User: The target is methionine--tRNA ligase.
Target sequence: MSTLDFEDFVKLDIRIGKVVKAEKVPNSKKLLHAEIDIGGEVKSCVGGLAEYYNPEDLVGKTVVVVTNLKPRKMFGYESQVMFLAALDKSNPSNVSLLTSDKPVPPGSKVT
Starting binder sequence: GLEELLEDVEELAYIAKALTEDEELVEKAKKEIEKLLKQNLSPEEAEKKLEEAFSKIVNGYYLPADFIANIFLFIQKAKQYMKENQ

Here is the predicted structure of the unmutated complex.
């Protein structure tokens, strides 16, 4: 795995978001659909979080998202941003969404 | 059971196709996984072979952590299934 130039890292648009709506995706065991306020606009996100989080646990949650990936469609939903999460190799059931330590407004840039 | 695992593979493959836009690669891996699930494997053999089959997708693409976690959880379920059918 090679090292990365800083210029390549700054190409990512990573933001703090706030989940304003979340629901299970119909006919999917694995996907949740969420709407995320990223400061002045709301973006759709589809993530494979259904076996780890209930939608009720996501609404109001502060999350970290990548906003400048190519949108994808899954099960009739468009995914415009991607959650950042950490994996626990010792426990595959433990998927941990990244969040901010201190409150910052939705749309705050992560670098 | 086997039926639940086959349904899981179908959904994992559908998600992988949406993430990679590489239907041929994903379909090939899906069929290999389905074949493995129908074999009489020990839990250890199942884990190794399923990891190899999924690695064909994972090594070719950068995939999000939640999808990778779904693969690991699937493999854990498959191991339990094989243990119960020894």
């Amino acid at each position: 795995m090679s090292t990365l130039d800083f210029e390549d890292f700054v190409k990512l648009d990573i933001r703090i978001g706030k989940v304003v709506k979340a629901e299970k995706v119909p006919n999917s065991k694995k996907l949740l659909h969420a709407e995320i306020d990223i400061g002045g606009e709301v973006k759709s996100c589809v993530g494979g979080l259904a076996e780890y989080y209930n939608p009720e646990d996501l609404v109001g949650k502060t999350v970290v998202v990548v906003t400048n990936l190519k949108p994808r469609k899954m099960f009739g939903y468009e995914s415009q941003v991607m959650f950042l999460a950490a994996l626990d190799k010792s426990n595959p059931s433990n998927v941990s969404l990244l969040t901010s330590d201190k409150p910052v407004p939705p749309g705050s840039k992560v670098t | 059971g086997l039926e639940e695992l086959l349904e899981d593979v179908e959904e994992l493959a559908y998600i992988a196709k949406a993430l990679t836009e590489d239907e041929e690669l994903v379909e090939k891996a899906k069929k290999e996984i389905e074949k493995l699930l129908k074999q009489n494997l020990s839990p250890e053999e199942a884990e190794k072979k399923l990891e190899e089959a999924f690695s064909k997708i994972v090594n070719g693409y950068y995939l999000p952590a939640d999808f990778i976690a779904n693969i690991f959880l699937f493999i854990q379920k498959a191991k339990q299934y094989m243990k119960e059918n020894q």
Everything said here about structures and about better or poorer binding comes from computer predictions scored at the interface, not from measurements. The starting design is the first incumbent. What happens with the first variant, Ala65 to Trp, on the binder's helix 4?

Advisor: This variant is a far poorer predicted binder, so the incumbent stays. In the incumbent, Ala65 is a small side chain resting against the target's Leu87. With Trp there, the prediction no longer settles on a trustworthy placement, so there are no new contacts to read. The likely reason is size: Trp is much bulkier than Ala, and there may be no room for it where the helix lies close to the target.

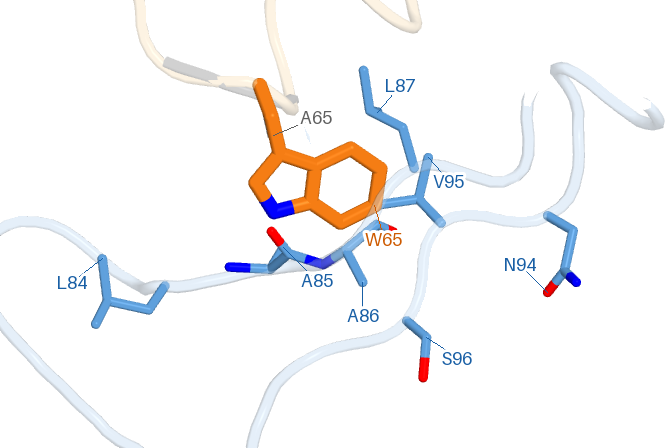
Ala65 to Trp, with the old side chain in gray, the new one in orange and target residues including Leu84, Ala85, Leu87 and Val95 in blue; the variant is laid onto the earlier design's pose. These views use one predicted model apiece and draw its polar contacts as dashes; some don't hold up in repeat predictions, and the text doesn't count them.

User: Next is Asp8 to Ser, on helix 1. It trades a negative charge for a small polar group. How does it do?

Advisor: It comes out level with the incumbent, and it is not carried forward. Asp8 forms salt bridges with the target's Lys29 and Lys30 and also lies against Lys30. Ser8 keeps only a hydrogen bond to Lys30. Elsewhere, the binder's Leu73 gains contact with the target's Pro92, and the binder's Lys77 no longer sits near Lys30, a pairing of like charges. Those shifts may offset the lost salt bridges.

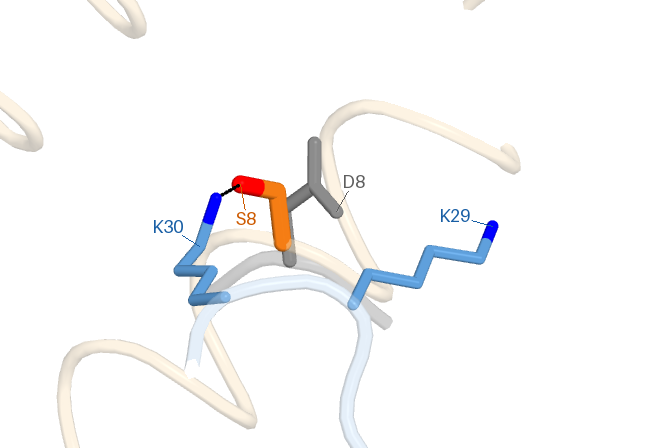
Asp8 to Ser, shown with the target's Lys29 and Lys30.

User: The next variant makes two swaps on helix 1 together: Asp8 to Met and Glu11 to Tyr. Both remove an acid. What is the result?

Advisor: There is no real change in predicted binding, and neither swap is kept. The binder does land in a different pose, though. In the incumbent, Asp8 pairs with the target's Lys29 and Lys30, while the Glu11 side chain hydrogen-bonds to Ser28 and to the backbone of Lys29 and Lys30, and also lies against Phe75. In the new pose, neither Met8 nor Tyr11 keeps a lasting contact with the target. The contacts listed at these two positions don't explain why the new pose scores as well as the old one.

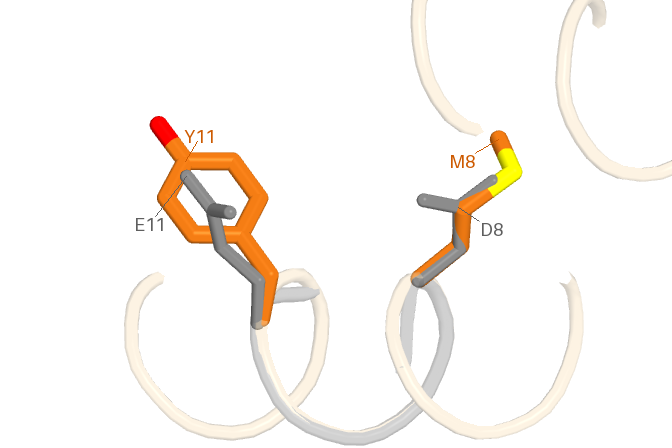
Glu11 to Tyr and Asp8 to Met, with the old binder laid onto the new pose; no target residue is close enough to be drawn.

User: Now Asn70 to Tyr, on helix 4. Does a larger, aromatic side chain suit that spot?

Advisor: The prediction says no: this is a far poorer predicted binder, and the incumbent stands. The Asn70 side chain hydrogen-bonds to the backbone of the target's Gly48, and the binder's own backbone at this position hydrogen-bonds to the target's Tyr52. With Tyr70, no reliable placement emerges. Tyr is considerably larger than Asn, so crowding is a plausible cause.

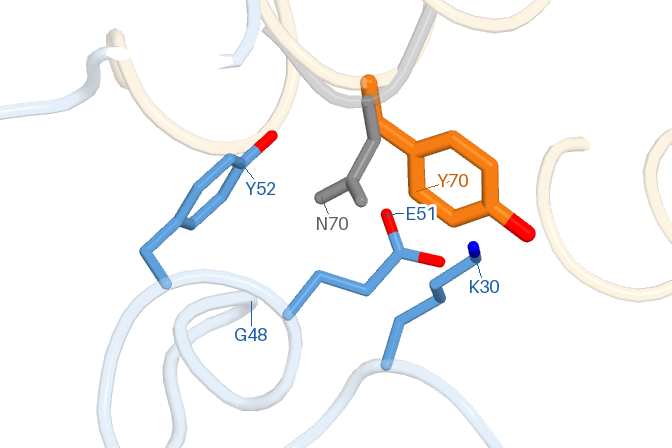
Asn70 to Tyr, shown with the target's Lys30, Gly48, Glu51 and Tyr52.

User: Staying on helix 4, what does Phe72 to Leu do? It gives up an aromatic ring for a smaller greasy side chain.

Advisor: That swap makes a better predicted binder, and Leu72 is carried forward in the new incumbent. Phe72 rests on the target's Pro92 alone. Leu72 touches Pro92 as well as Leu87 and Lys89. The binder's Ala65 loses its contact with Leu87 in the process. It seems that a compact aliphatic side chain suits this largely nonpolar patch better than a flat ring does.

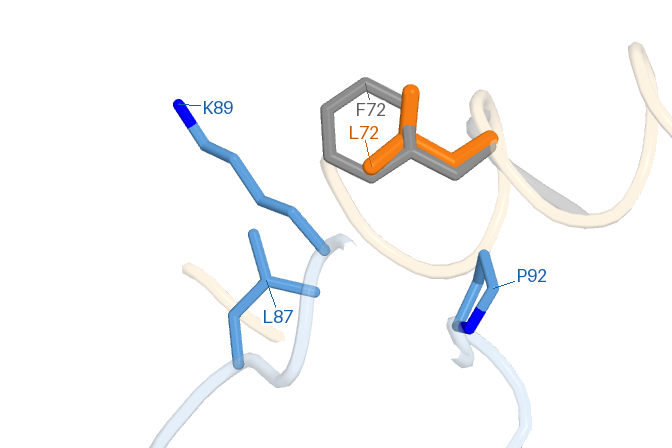
Phe72 to Leu, shown with the target's Leu87, Lys89 and Pro92.

User: On helix 1 of this new incumbent, Glu11 to Phe replaces an acid with a purely nonpolar ring. Where does that leave the design?

Advisor: Much worse off: it is a far poorer predicted binder, so Glu11 stays. That side chain hydrogen-bonds to the target's Ser28 and to the backbone of Lys29 and Lys30, and it also lies against Ser28, Lys30 and Phe75. With Phe11, the predicted placement can't be trusted. Phe has no polar group to replace those hydrogen bonds, which probably matters here. The earlier Tyr11 variant also lost them and still held level, but it did so alongside Met8 and in a different pose.

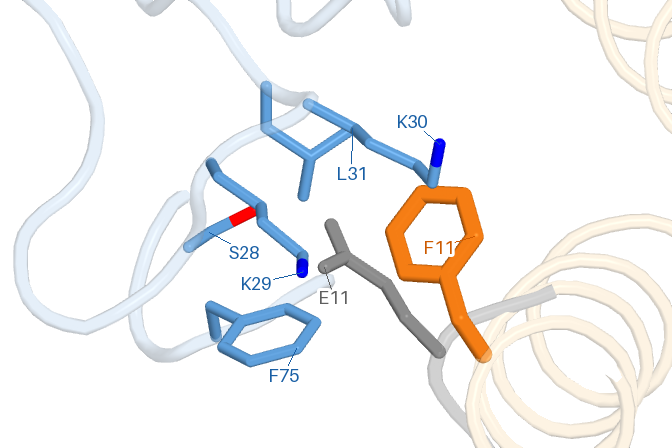
Glu11 to Phe, shown with the target's Ser28, Lys29, Lys30, Leu31 and Phe75.

User: Another pair: Glu7 to Asn on helix 1 and Asp66 to Val on helix 4. Each removes a negative charge. How do they fare together?

Advisor: Together they give a poorer predicted binder, and both are dropped. Glu7 has a salt bridge with the target's Lys29, whereas Asn7 is only marginally in touch with that lysine. The Asp66 side chain hydrogen-bonds to the backbone of the target's Gly48. Val66 can't do that, though it does rest against Gly48 and Leu49. Losing polar contacts at both sites fits the result, but the pair can't show which loss matters more.

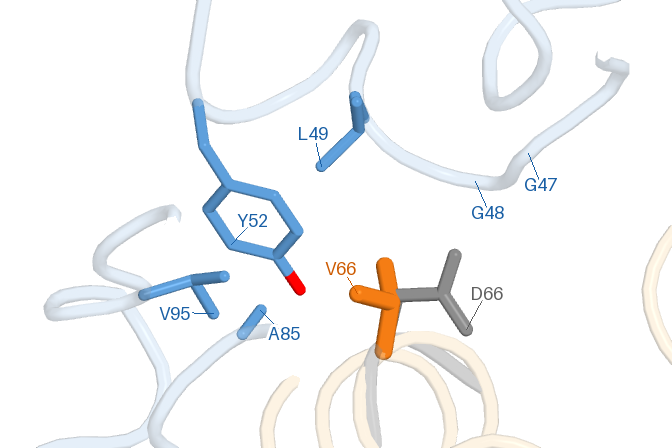
Asp66 to Val, shown with the target's Gly47, Gly48, Leu49, Tyr52, Ala85 and Val95.

User: Leu73 to Val, on helix 4, is a subtler change, from one greasy side chain to a slightly smaller one. Does it register?

Advisor: It does: this is a better predicted binder, and Val73 joins Leu72 in the incumbent. Leu73 lies against the target's Glu51 and Tyr52. Val73 keeps Tyr52, leaves Glu51, and reaches Pro92 and Ser93. Nearby, the binder's Ala65 now meets Ala85, Asp66 meets Leu49, and Ala69 meets Pro92. The cost is two hydrogen bonds to Tyr52 from the binder's backbone, at Ala69 and Asn70. The smaller side chain may let the helix settle more closely against the target.

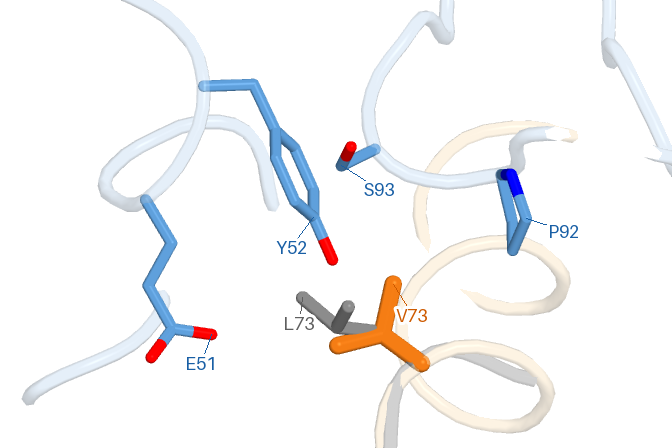
Leu73 to Val, shown with the target's Glu51, Tyr52, Pro92 and Ser93.

User: Near the start of helix 1, Glu4 to Trp puts a large aromatic where an acid was. What does that change?

Advisor: Essentially nothing. The variant matches the incumbent and is not adopted. Glu4 is only loosely associated with the target's Lys29, and Trp4 finds no steady partner at all. A position this marginal probably has little influence on predicted binding either way.

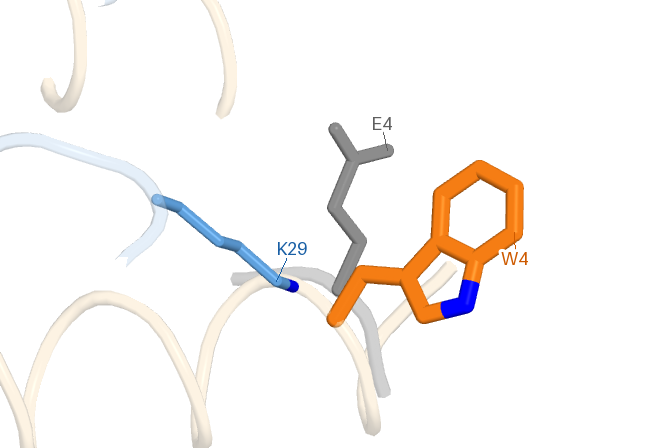
Glu4 to Trp, shown with the target's Lys29.

User: Further along helix 1, Leu19 to Tyr adds a ring and a hydroxyl. Better, poorer or neither?

Advisor: Neither; the two are on a par, and Leu19 remains. In the incumbent, this position contributes a hydrogen bond from the binder's backbone to the target's Arg72. Tyr19 lies against Arg72 instead. The binder's Ala65 regains Leu87 and Asn70 touches Tyr52, but Glu21 loses its salt bridges with the target's Lys70 and Arg72. The gains and losses plausibly cancel.

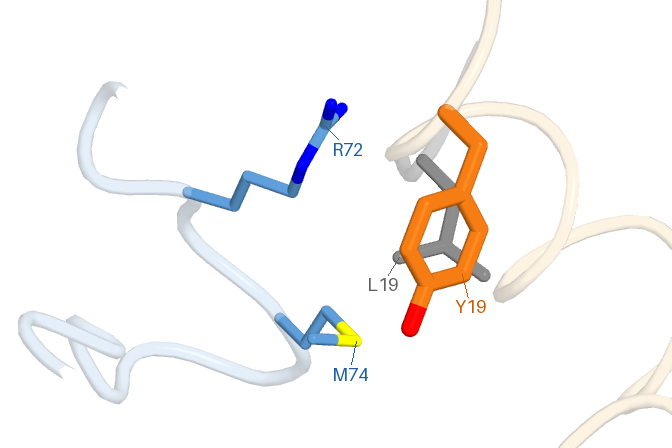
Leu19 to Tyr, shown with the target's Arg72 and Met74.

User: Asn70 to Tyr comes up again, this time with Leu72 and Val73 in place. Does the changed neighborhood make a difference?

Advisor: No, the variant is again a far poorer predicted binder, and Asn70 stays. In this incumbent, the Asn70 side chain hydrogen-bonds both to the backbone of the target's Gly48 and to Tyr52. Tyr70 once more leaves the prediction without a dependable placement. Size remains the likeliest problem, and the smaller Val73 close by does not relieve it.

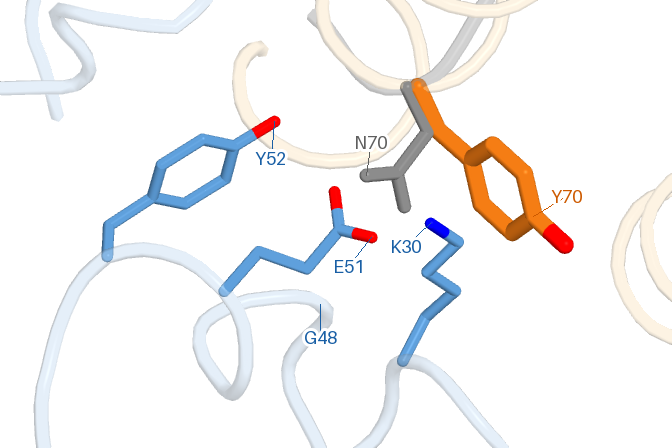
Asn70 to Tyr in the updated design, shown with the target's Lys30, Gly48, Glu51 and Tyr52.

User: Glu21 sits in the loop after helix 1. Glu21 to Asp keeps the charge but shortens the side chain. What follows?

Advisor: The variant performs about as well as the incumbent and is not carried forward. Glu21 forms salt bridges with the target's Lys70 and Arg72, while Asp21 holds only the one with Lys70. The shorter reach of Asp probably explains the lost partner. Keeping the negative charge near this basic stretch seems to be enough to hold the prediction steady.

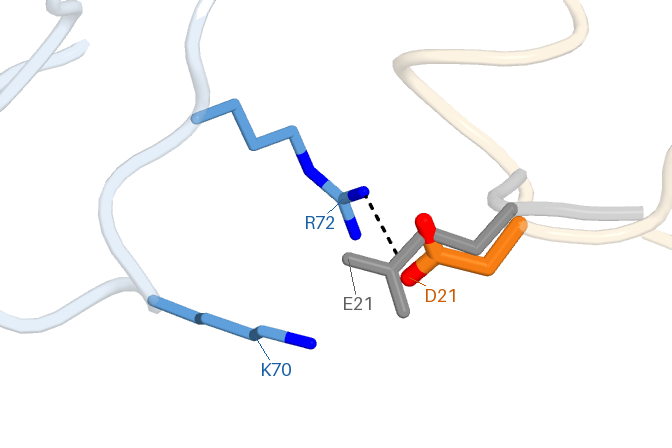
Glu21 to Asp, shown with the target's Lys70 and Arg72.

User: The next variant pairs Ile15 to Trp on helix 1 with Ala65 to Gly on helix 4, so one side chain grows and the other disappears. What comes of it?

Advisor: The pair makes a far poorer predicted binder, and neither swap survives. Ile15 lies against the target's Lys30 and Leu31, and Ala65 against Ala85. With both changed, the binder's placement becomes unreliable. The much larger Trp may be too big for its spot, and Gly gives up the small nonpolar contact, but nothing here separates the two effects.

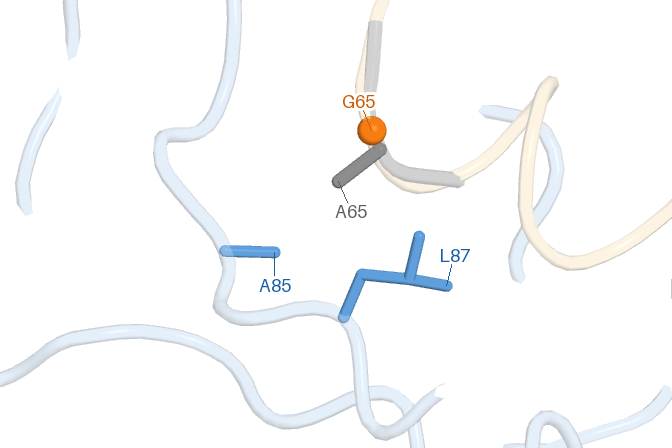
Ala65 to Gly, shown with the target's Ala85 and Leu87, the variant laid onto the earlier design's pose.

User: Leu12 to Arg, on helix 1, turns a greasy side chain into a positively charged one. How does the prediction respond?

Advisor: Badly: it is a far poorer predicted binder, and Leu12 is retained. Leu12 rests on the target's Lys30. Arg12 still does, but now two positive charges sit close together. The binder's Asp8 also loses its salt bridge with Lys29 and its contact with Lys30, and Glu21 loses Arg72. New contacts between helix 4 and the target's Tyr52 don't make up for this. Charge repulsion is the probable cause.

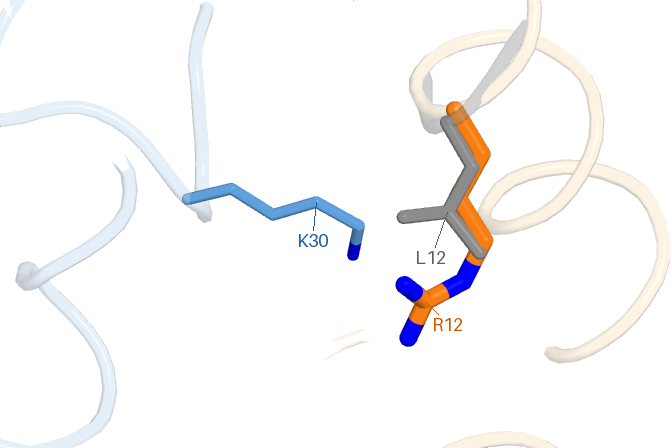
Leu12 to Arg, shown with the target's Lys30.

User: Ala18 to Arg, also on helix 1, is another move to a long, positive side chain. Same question.

Advisor: This one ends level with the incumbent, which is left unchanged. Ala18 touches the target's Met74. Arg18 does too, and its side chain adds a hydrogen bond to the backbone of Lys73. The binder's Ile15 and Leu19 also come into contact with Met74. The contacts alone don't show why these additions bring no improvement.

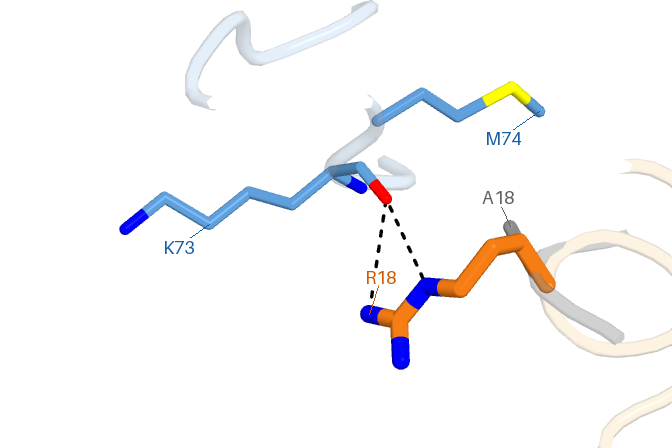
Ala18 to Arg, shown with the target's Lys73 and Met74.

User: Now a pair in separate places: Tyr14 to Leu on helix 1 and Gly60 to Lys on helix 3. What is the verdict?

Advisor: The double swap is a better predicted binder, and both Leu14 and Lys60 enter the incumbent. Tyr14 and Leu14 each lie against the target's Phe75, while position 60 has no steady target contact before or after. The binder's Asp8 even loses its salt bridge with Lys29. The contacts therefore don't account for the improvement, and the credit can't be assigned to either swap.

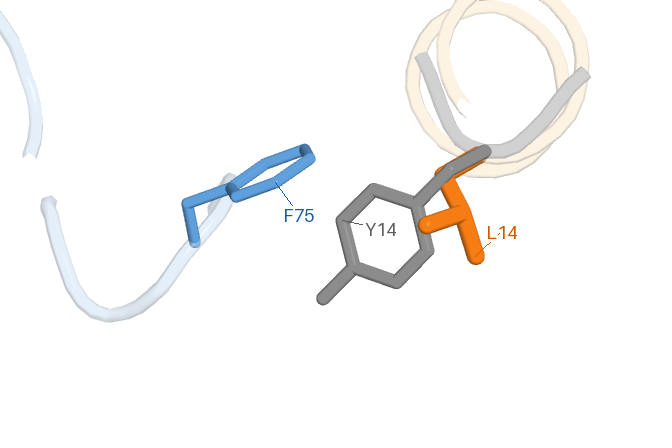
Tyr14 to Leu, shown with the target's Phe75.

User: Two swaps on helix 4 come next: Ile68 to Thr, which is more polar, and Gln76 to Lys, which adds a positive charge. Do they move the prediction?

Advisor: Not noticeably. The variant is an equal of the incumbent, and neither swap is taken up. Thr68 stays against the target's Leu87, as Ile68 did, and Lys76 stays against Pro92, as Gln76 did. The binder's Ala69 also gains Tyr52, and Asn70 gains Lys30. With the original contacts preserved, a level result is unsurprising.

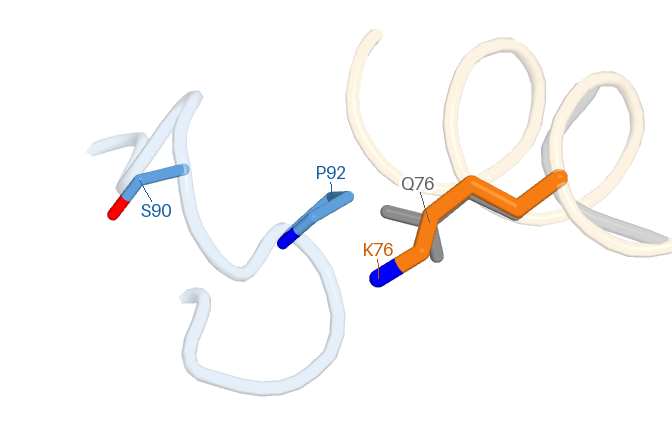
Gln76 to Lys, shown with the target's Ser90 and Pro92.

User: And Asn70 to Met, on helix 4? Met is long and flexible, without the ring that Tyr has.

Advisor: It is a far poorer predicted binder, so Asn70 holds its place. The Asn70 side chain hydrogen-bonds to the backbone of the target's Gly48 and to Tyr52, which it also lies against. Met70 touches Lys30 and Gly48 but makes neither hydrogen bond. Around it, the binder's Ile15 loses Lys30, Asp66 loses Leu49, and Ala69 loses Val95. Met's nonpolar side chain can't replace the polar contacts Asn makes, which is the likely weakness.

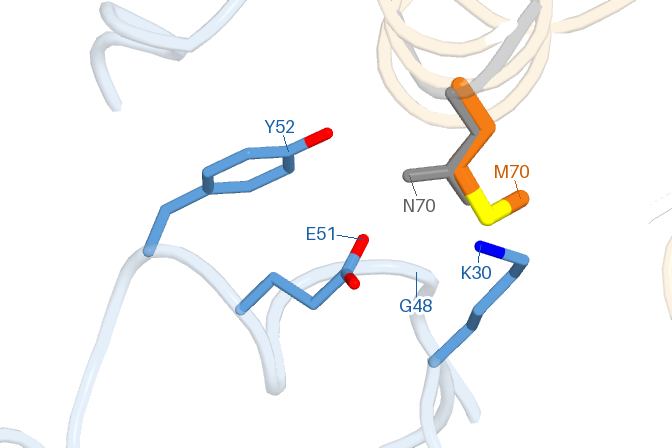
Asn70 to Met, shown with the target's Lys30, Gly48, Glu51 and Tyr52.

User: Which design stands at the end, and how does it compare with the start?

Advisor: The best design carries Leu14, Lys60, Leu72 and Val73, and it is a far better predicted binder than the starting design.
Final binder sequence: GLEELLEDVEELALIAKALTEDEELVEKAKKEIEKLLKQNLSPEEAEKKLEEAFSKIVNKYYLPADFIANILVFIQKAKQYMKENQ

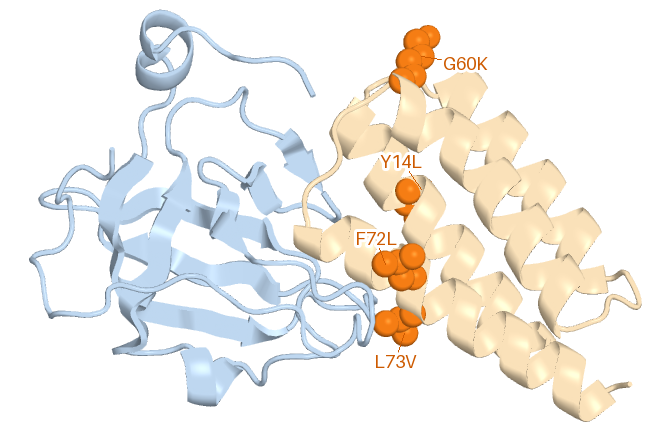
The whole final complex, with the target in pale blue, the binder in pale orange, and the side chains that differ from the start as orange spheres.

User: What, then, does this target want from a binder?

Advisor: The predictions favor two helices with different jobs. Helix 1 faces the target's Lys29 and Lys30, where acids fit well. Glu11 matters most clearly, since Phe there is far poorer, although Tyr11 with Met8 held level in another pose. Asp8 can become Ser without a predicted loss, so not every acid is essential. Leu12 should stay nonpolar, because a positive charge beside Lys30 is costly. At position 14, Leu against Phe75 is favored, but only as tested together with Lys60. In the loop that follows, an acid at position 21 suits the target's Lys70 and Arg72, and Glu or Asp will do.

Helix 4 needs a closer fit. Asn70 is the position least open to change: Tyr failed twice and Met once, so a compact side chain that can hydrogen-bond to Gly48 and Tyr52 looks best. Leu72 and Val73 show that modest aliphatic side chains suit the surface around Leu87, Pro92 and Ser93. Ala65 should stay small. Trp is far poorer there, while Gly was tried only alongside Trp15 and remains unresolved. Keeping Glu7 and Asp66 is also favored, though they were replaced only as a pair.

What to avoid is bulk where helix 4 lies close to the target, added positive charge next to Lys30, and nonpolar replacements for side chains that hydrogen-bond. Positions 4, 18 and 19 tolerated the swaps tried there, so they look like less promising places to seek large predicted gains.